Biochemist: The target is an aminotransferase class I/class II large domain-containing protein from Bacteria, perhaps one domain of it. Its sequence is MQREKVSKELKSLPLQVWRSAANFILFKPLETVDMSGNDLWKALFNDSVLVRDCSNWPNLTDCLRATIGTEQENNSFIDSLKAILG
The binder is a 93-residue minibinder, and we begin from SEDELFERLVAAVERIVRKAGRIPPDDPNVREYFAGDVQEIEELLRRMGVPLFISVDDMLDDLADDEGKEEFIEELADIVEFIREKLRAKRSQ

The predicted pose of the binder on its target:
Amino acid sequence: MQREKVSKELKSLPLQVWRSAANFILFKPLETVDMSGNDLWKALFNDSVLVRDCSNWPNLTDCLRATIGTEQENNSFIDSLKAILG
Amino acid sequence: SEDELFERLVAAVERIVRKAGRIPPDDPNVREYFAGDVQEIEELLRRMGVPLFISVDDMLDDLADDEGKEEFIEELADIVEFIREKLRAKRSQ
């Protein structure tokens, strides 16, 4: 439920989002966003949101991973992304 | 206190760094050497109440080889720095 809700919210932003069977969501900024994955990671860090930077993994250039939390935590995550990308 | 919990978090990460330097590159038991420290880190993070979108248990599960050890340590350092900055920001309010 939360995983699907968060995925739907992220897809409304300029992000590429991959569906996952695990308790995380993989995503990266679209090419239309003038930010690398690491730029987005730093922006999230500075807004008190810590996700995994997966950019060094095979075939995951510019990708980030976020573990799904409680509804309140997930809403805070989504709000930060909207503020940065929005 | 949050300072005491943070000092214990740093100590647990430092134990992992020391163990990593002593574990052979292809040791099939690498996760077992870190499991106890990871459990402590997870408990300390929970007690601090800082929301993270990272699971340290998942980081440990992803640890497959010697390159994975370096990335694991770097990610733990990111967690430490993140918590340090949150505590510093609280003191500035």
How does it sit?

Structural biologist: Its loop from P51 to I54 lies against the target's L50 region, with F53 reaching target V49, L50, A66, E73 and F77. F53 also pairs backbone to backbone with target L50 and T67. Beside the loop, helix 3 brings M59 and D62 to target R52, and helix 4 brings F82 to target F45, S48, V49 and L50. All of this is computed, not measured: a structure prediction model scores each interface, and our verdicts on binding rest on those scores.

Biochemist: Take helix 3 first. What does M59->E do?

Structural biologist: This mutant ranks far lower, so the starting design remains the current lead. M59 packs on target R52, whereas with E59 the model finds no placement it trusts. Opposite charges might have suggested a good match with R52, so the contacts don't explain the size of the drop.

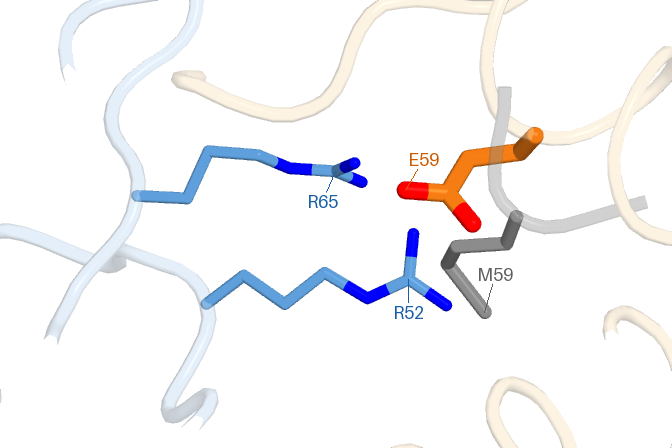
Close-up of M59->E with target residues R52 and R65; the old side chain is gray, the new one orange and the target's residues blue. Only one of the repeated predictions is pictured each time, with dashes for its possible hydrogen bonds; only those that persist from model to model count as bonds in the text.

Biochemist: Next, four edits together: F53->I and I54->V in the loop, I79->M and E85->M on helix 4.

Structural biologist: Predicted affinity is far lower, and the lead stays put. F53 fills the most contacts of the four, I54 packs on target L50, V51 and R52, I79 on target L50, and E85 hardly meets F45. The mutant has no reliable predicted placement, so we can't tell which edit does the damage.

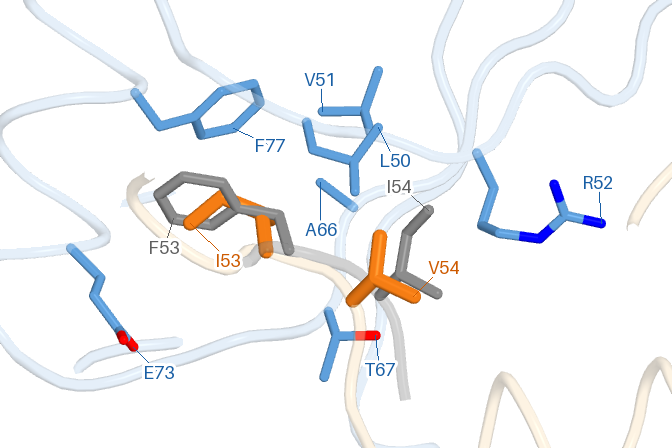
Close-up of F53->I and I54->V with target residues L50, V51, R52, A66, T67, E73 and F77.

Biochemist: And F82->L alone, on helix 4?

Structural biologist: It is a much poorer predicted binder than the current lead, which we keep. F82 packs on target F45, S48, V49 and L50; for L82 no dependable pose emerges. Leucine is smaller and lacks the aromatic ring, which may leave this patch less well filled in this pose.

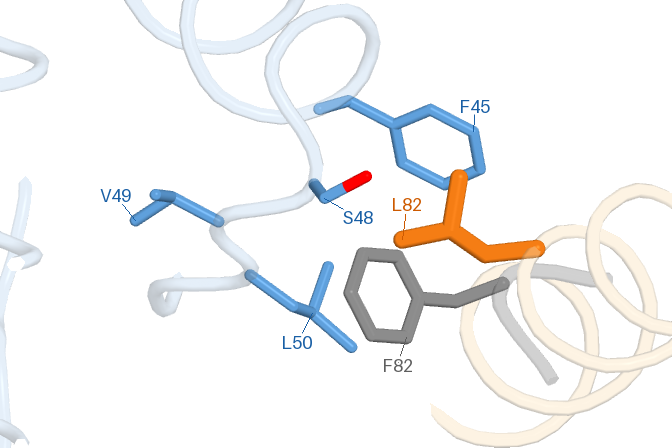
Close-up of F82->L, with the variant laid onto the earlier design's pose, and target residues F45, S48, V49 and L50.

Biochemist: Back to the loop, then: P51->R.

Structural biologist: This one ranks higher and becomes the current lead. P51 only packs on target E73. R51 forms a salt bridge with target D47, hydrogen-bonds to D47's backbone and to S76, and pairs through its own backbone with S48 and L50. A positive charge near D47 probably helps. The whole pose shifts too: V50 now packs on target F45, while M59 loses R52 and D78 loses W41.

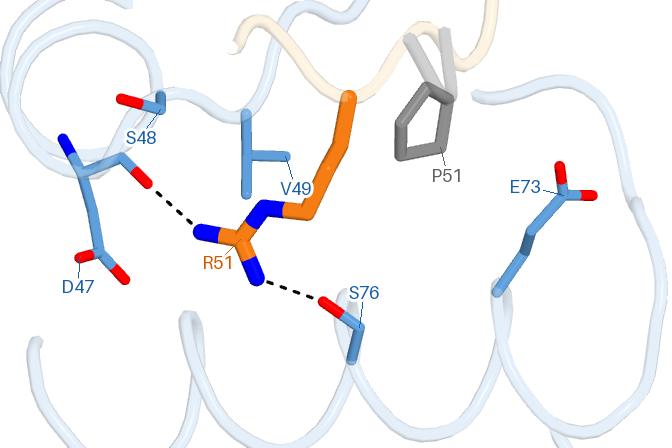
Close-up of P51->R with target residues D47, S48, V49, E73 and S76.

Biochemist: On that lead, consider I54->W in the loop with G68->W, F82->Y and I83->R on helix 4.

Structural biologist: Predicted affinity is lower, so R51's design stays in front. W54 keeps target L50 and R52 but loses V51, and W68 gains packing on target W57. Y82 gives up K42, R83 has no steady partner where I83 packs on F45, and the R51 salt bridge with D47 disappears. The four edits can't be separated here.

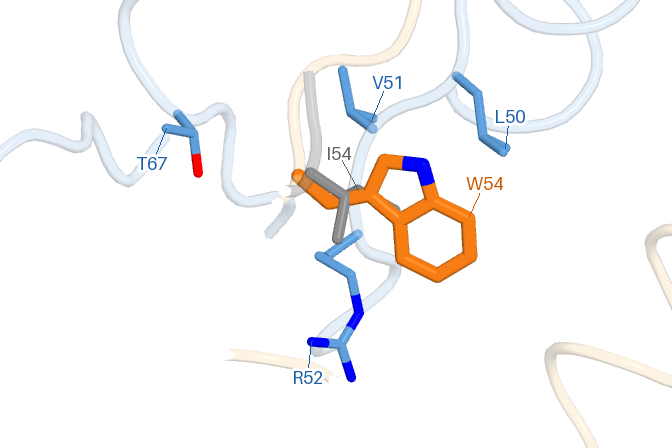
Close-up of I54->W with target residues L50, V51, R52 and T67.

Biochemist: What if F82->L is made again, now in the shifted pose?

Structural biologist: It ranks about level with the current lead and isn't carried forward. F82 here packs on target K42, F45 and N46; L82 packs on W41 and F45. E75 and D78 also pick up W41, while R51 loses its salt bridge with D47. The same edit fares very differently in the two poses, perhaps because the side chain has different neighbors in each.

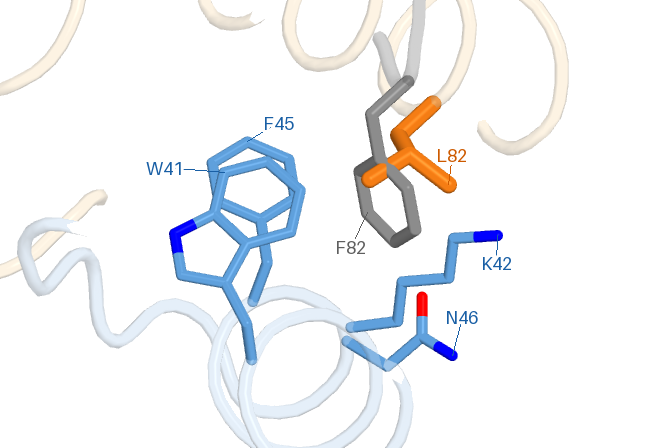
Close-up of F82->L in the newer design with target residues W41, K42, F45 and N46.

Biochemist: Now F53->S, by itself.

Structural biologist: The mutant is a poorer predicted binder, and the lead is unchanged. S53 keeps the backbone pairing with target L50 and T67 and still touches A66, but packing on V49, E73 and F77 goes. Serine is small and polar, so it likely can't replace phenylalanine's greasy bulk.

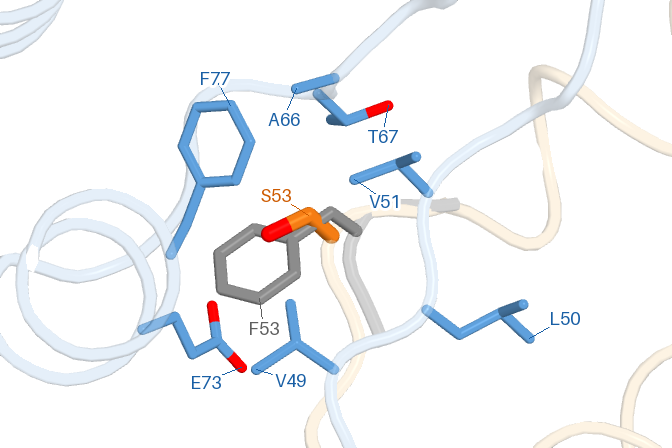
Close-up of F53->S with target residues V49, L50, V51, A66, T67, E73 and F77.

Biochemist: Helix 4 again: E71->T?

Structural biologist: No real change in rank, and the lead stays as it is. E71 packs on target N56 and W57, and T71 keeps only W57. Contact with N56 seems to count for little.

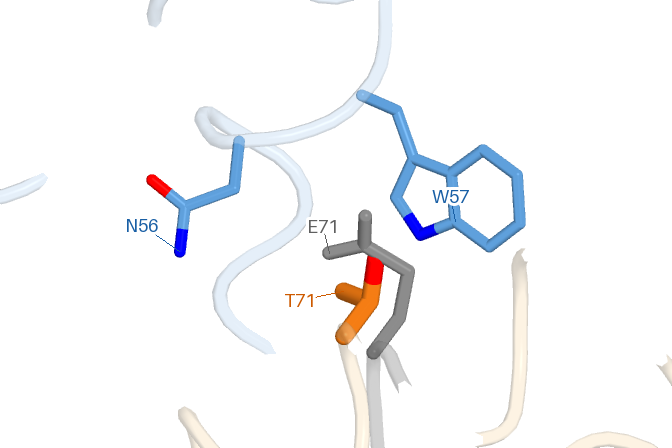
Close-up of E71->T with target residues N56 and W57.

Biochemist: Another group: V50->L and S55->T in the loop, E75->W and F82->L on helix 4.

Structural biologist: Together they rank higher, and this mutant is the new current lead. E75 has a salt bridge with target R52; W75 instead packs on W41, L50, R52 and D53 and hydrogen-bonds to V51's backbone. L50 of the binder packs on target F45 and S48, L82 on W41 and F45, and T55 changes little. D62 regains its salt bridge with R65, though R51 loses its own with D47. F82->L alone is neutral on the previous lead, so the gain probably needs at least one of the others; the broad aromatic surface of W75 is a plausible contributor, not a proven one.

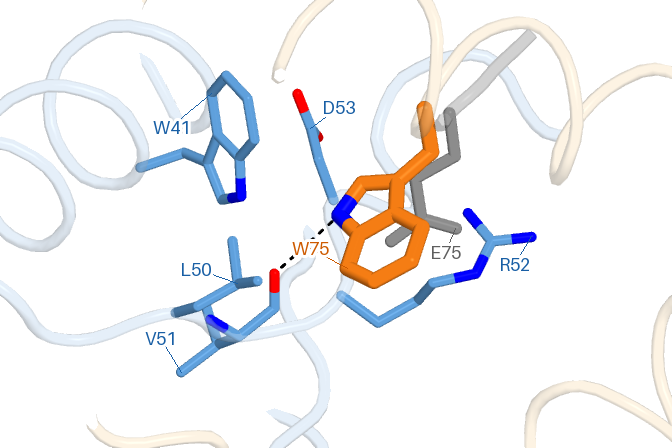
Close-up of E75->W with target residues W41, L50, V51, R52 and D53.

Biochemist: Position 68 on helix 4 comes up again, this time alone, as G68->L.

Structural biologist: Predicted affinity is higher, and L68 joins the current lead. G68 merely grazes target R52 and W57, whereas L68 packs on W57. Glycine has no side chain to offer, so the gain likely comes from covering that aromatic residue.

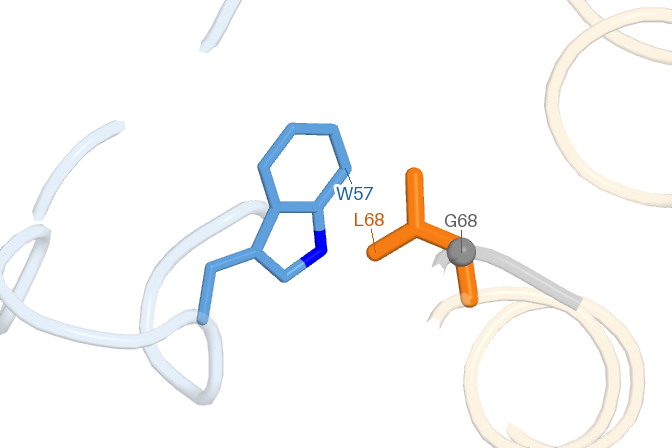
Close-up of G68->L with target residue W57.

Biochemist: How about trimming helix 4 with I83->V?

Structural biologist: The two are nearly tied, and I83 stays in the lead. Either side chain packs on target F45, and both are greasy and similar in shape. The hydrogen bond from W75 to V51's backbone drops out, without visible cost in rank.

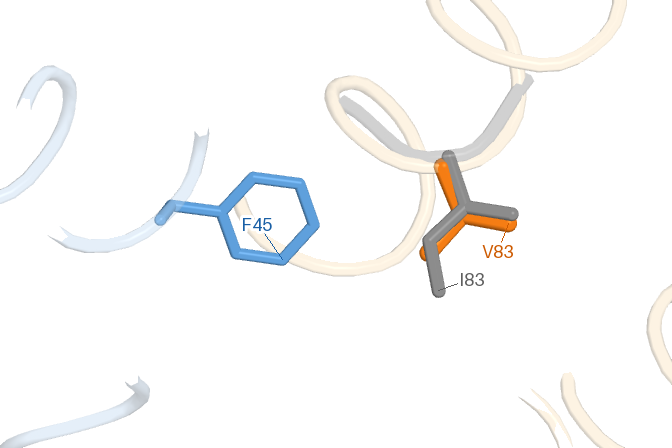
Close-up of I83->V with target residue F45.

Biochemist: Then F53->N in the loop, with W75->H, I79->W and L82->M on helix 4.

Structural biologist: Far lower in rank; the current lead holds. N53 keeps its backbone pairing but loses target V49 and E73. H75 touches only D53, where W75 covers four residues. W79 retains W41 and L50, and M82 even adds K42. Lost packing at 53 and 75 may matter most, but the edits come as a set.

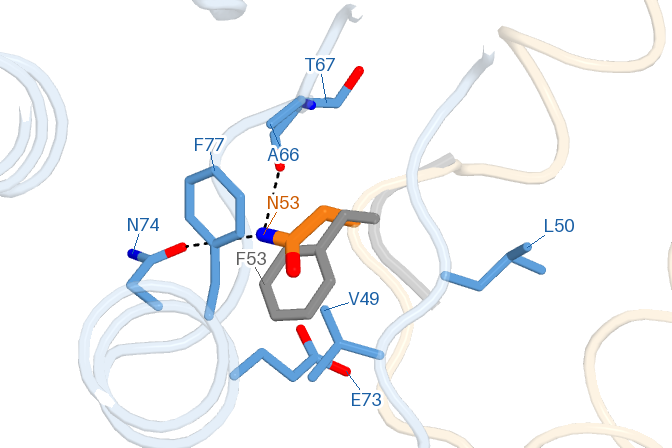
Close-up of F53->N with target residues V49, L50, A66, T67, E73, N74 and F77.

Biochemist: Four more: L50->R, R51->K and L52->I in the loop, K86->R on helix 4.

Structural biologist: This is a far poorer predicted binder, and nothing carries over. R50 still packs on target F45 and S48 and adds a hydrogen bond to F45's backbone. K51 keeps its positive charge and backbone pairing, yet loses the hydrogen bonds to D47's backbone and S76. I52 still packs on target L50. Charge alone may not be enough at 51, though no single edit can be blamed.

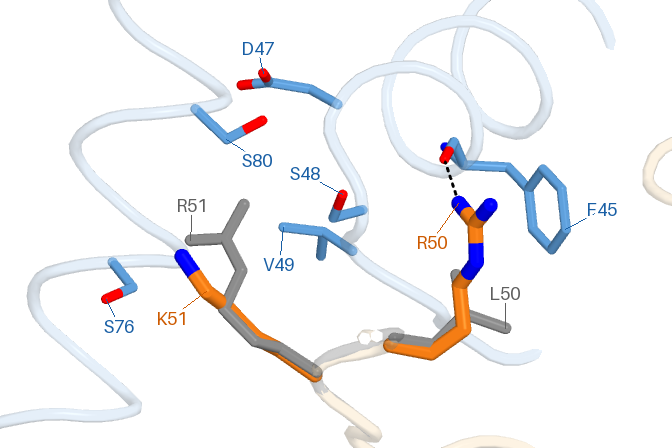
Close-up of R51->K and L50->R with target residues F45, D47, S48, V49, S76 and S80.

Biochemist: Does I54->V matter when nothing else changes?

Structural biologist: Hardly; it ranks about the same, and I54 remains in the lead. I54 packs on target R52, and V54 packs on R52 and V51. Both are modest, greasy side chains, so near equivalence makes sense.

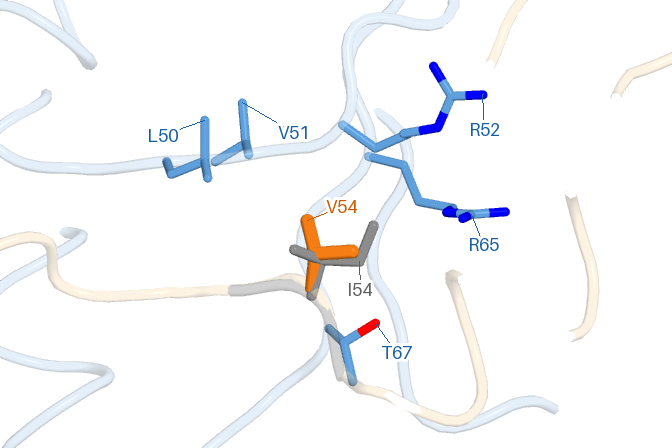
Close-up of I54->V with target residues L50, V51, R52, R65 and T67.

Biochemist: And K86->R, also on its own?

Structural biologist: It makes no clear difference, so K86 stays. K86 only brushes target F45, while R86 hydrogen-bonds to F45's backbone and to S48. Those extra bonds bring no predicted gain, and the contacts don't say why.

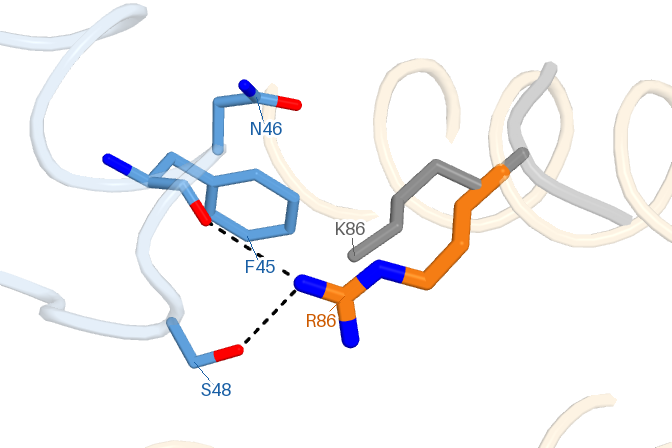
Close-up of K86->R with target residues F45, N46 and S48.

Biochemist: Last, L45->I on helix 2, R51->S in the loop, and I79->V and I83->E on helix 4.

Structural biologist: Predicted affinity is far lower, and the lead stands. S51 keeps the backbone pairing but loses the side-chain bonds to D47's backbone and S76. E83 barely reaches F45, while I45 and V79 both pack on target L50. Losing the arginine and placing a charge by F45 are both suspects, neither isolated.

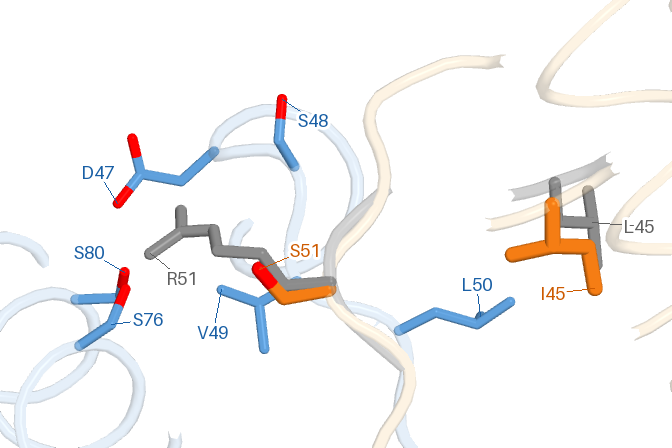
Close-up of R51->S and L45->I with target residues D47, S48, V49, L50, S76 and S80.

Biochemist: So which design finishes on top?

Structural biologist: The mutant that adds G68->L to P51->R, V50->L, S55->T, E75->W and F82->L. It ranks far higher than the starting design, with a confident predicted interface. Its sequence is SEDELFERLVAAVERIVRKAGRIPPDDPNVREYFAGDVQEIEELLRRMGLRLFITVDDMLDDLADDELKEEFIEWLADIVELIREKLRAKRSQ

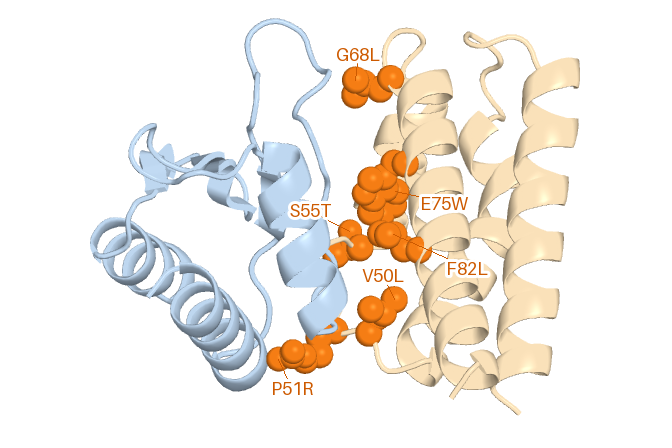
The whole final complex, with the target pale blue, the binder pale orange and the side chains that differ from the start shown as orange spheres.

Biochemist: What does this target want from a binder?

Structural biologist: The predictions favor a loop with arginine at 51, near target D47 and S76, and phenylalanine at 53, in the pocket of V49, A66, E73 and F77. Every replacement tried at 53 ranks lower, though only serine is tested alone. On helix 4 they favor greasy side chains facing the target's aromatics: leucine at 68 for W57, and isoleucine or valine at 83 for F45. Tryptophan at 75, across W41 to D53, looks promising but is never isolated. Position 82 depends on the pose: leucine suits the later one, not the first. Position 54 accepts isoleucine or valine, and 71 and 86 are tolerant. Best avoided are small polar residues at 53 and, with less certainty, charges at 83 or the loss of arginine at 51.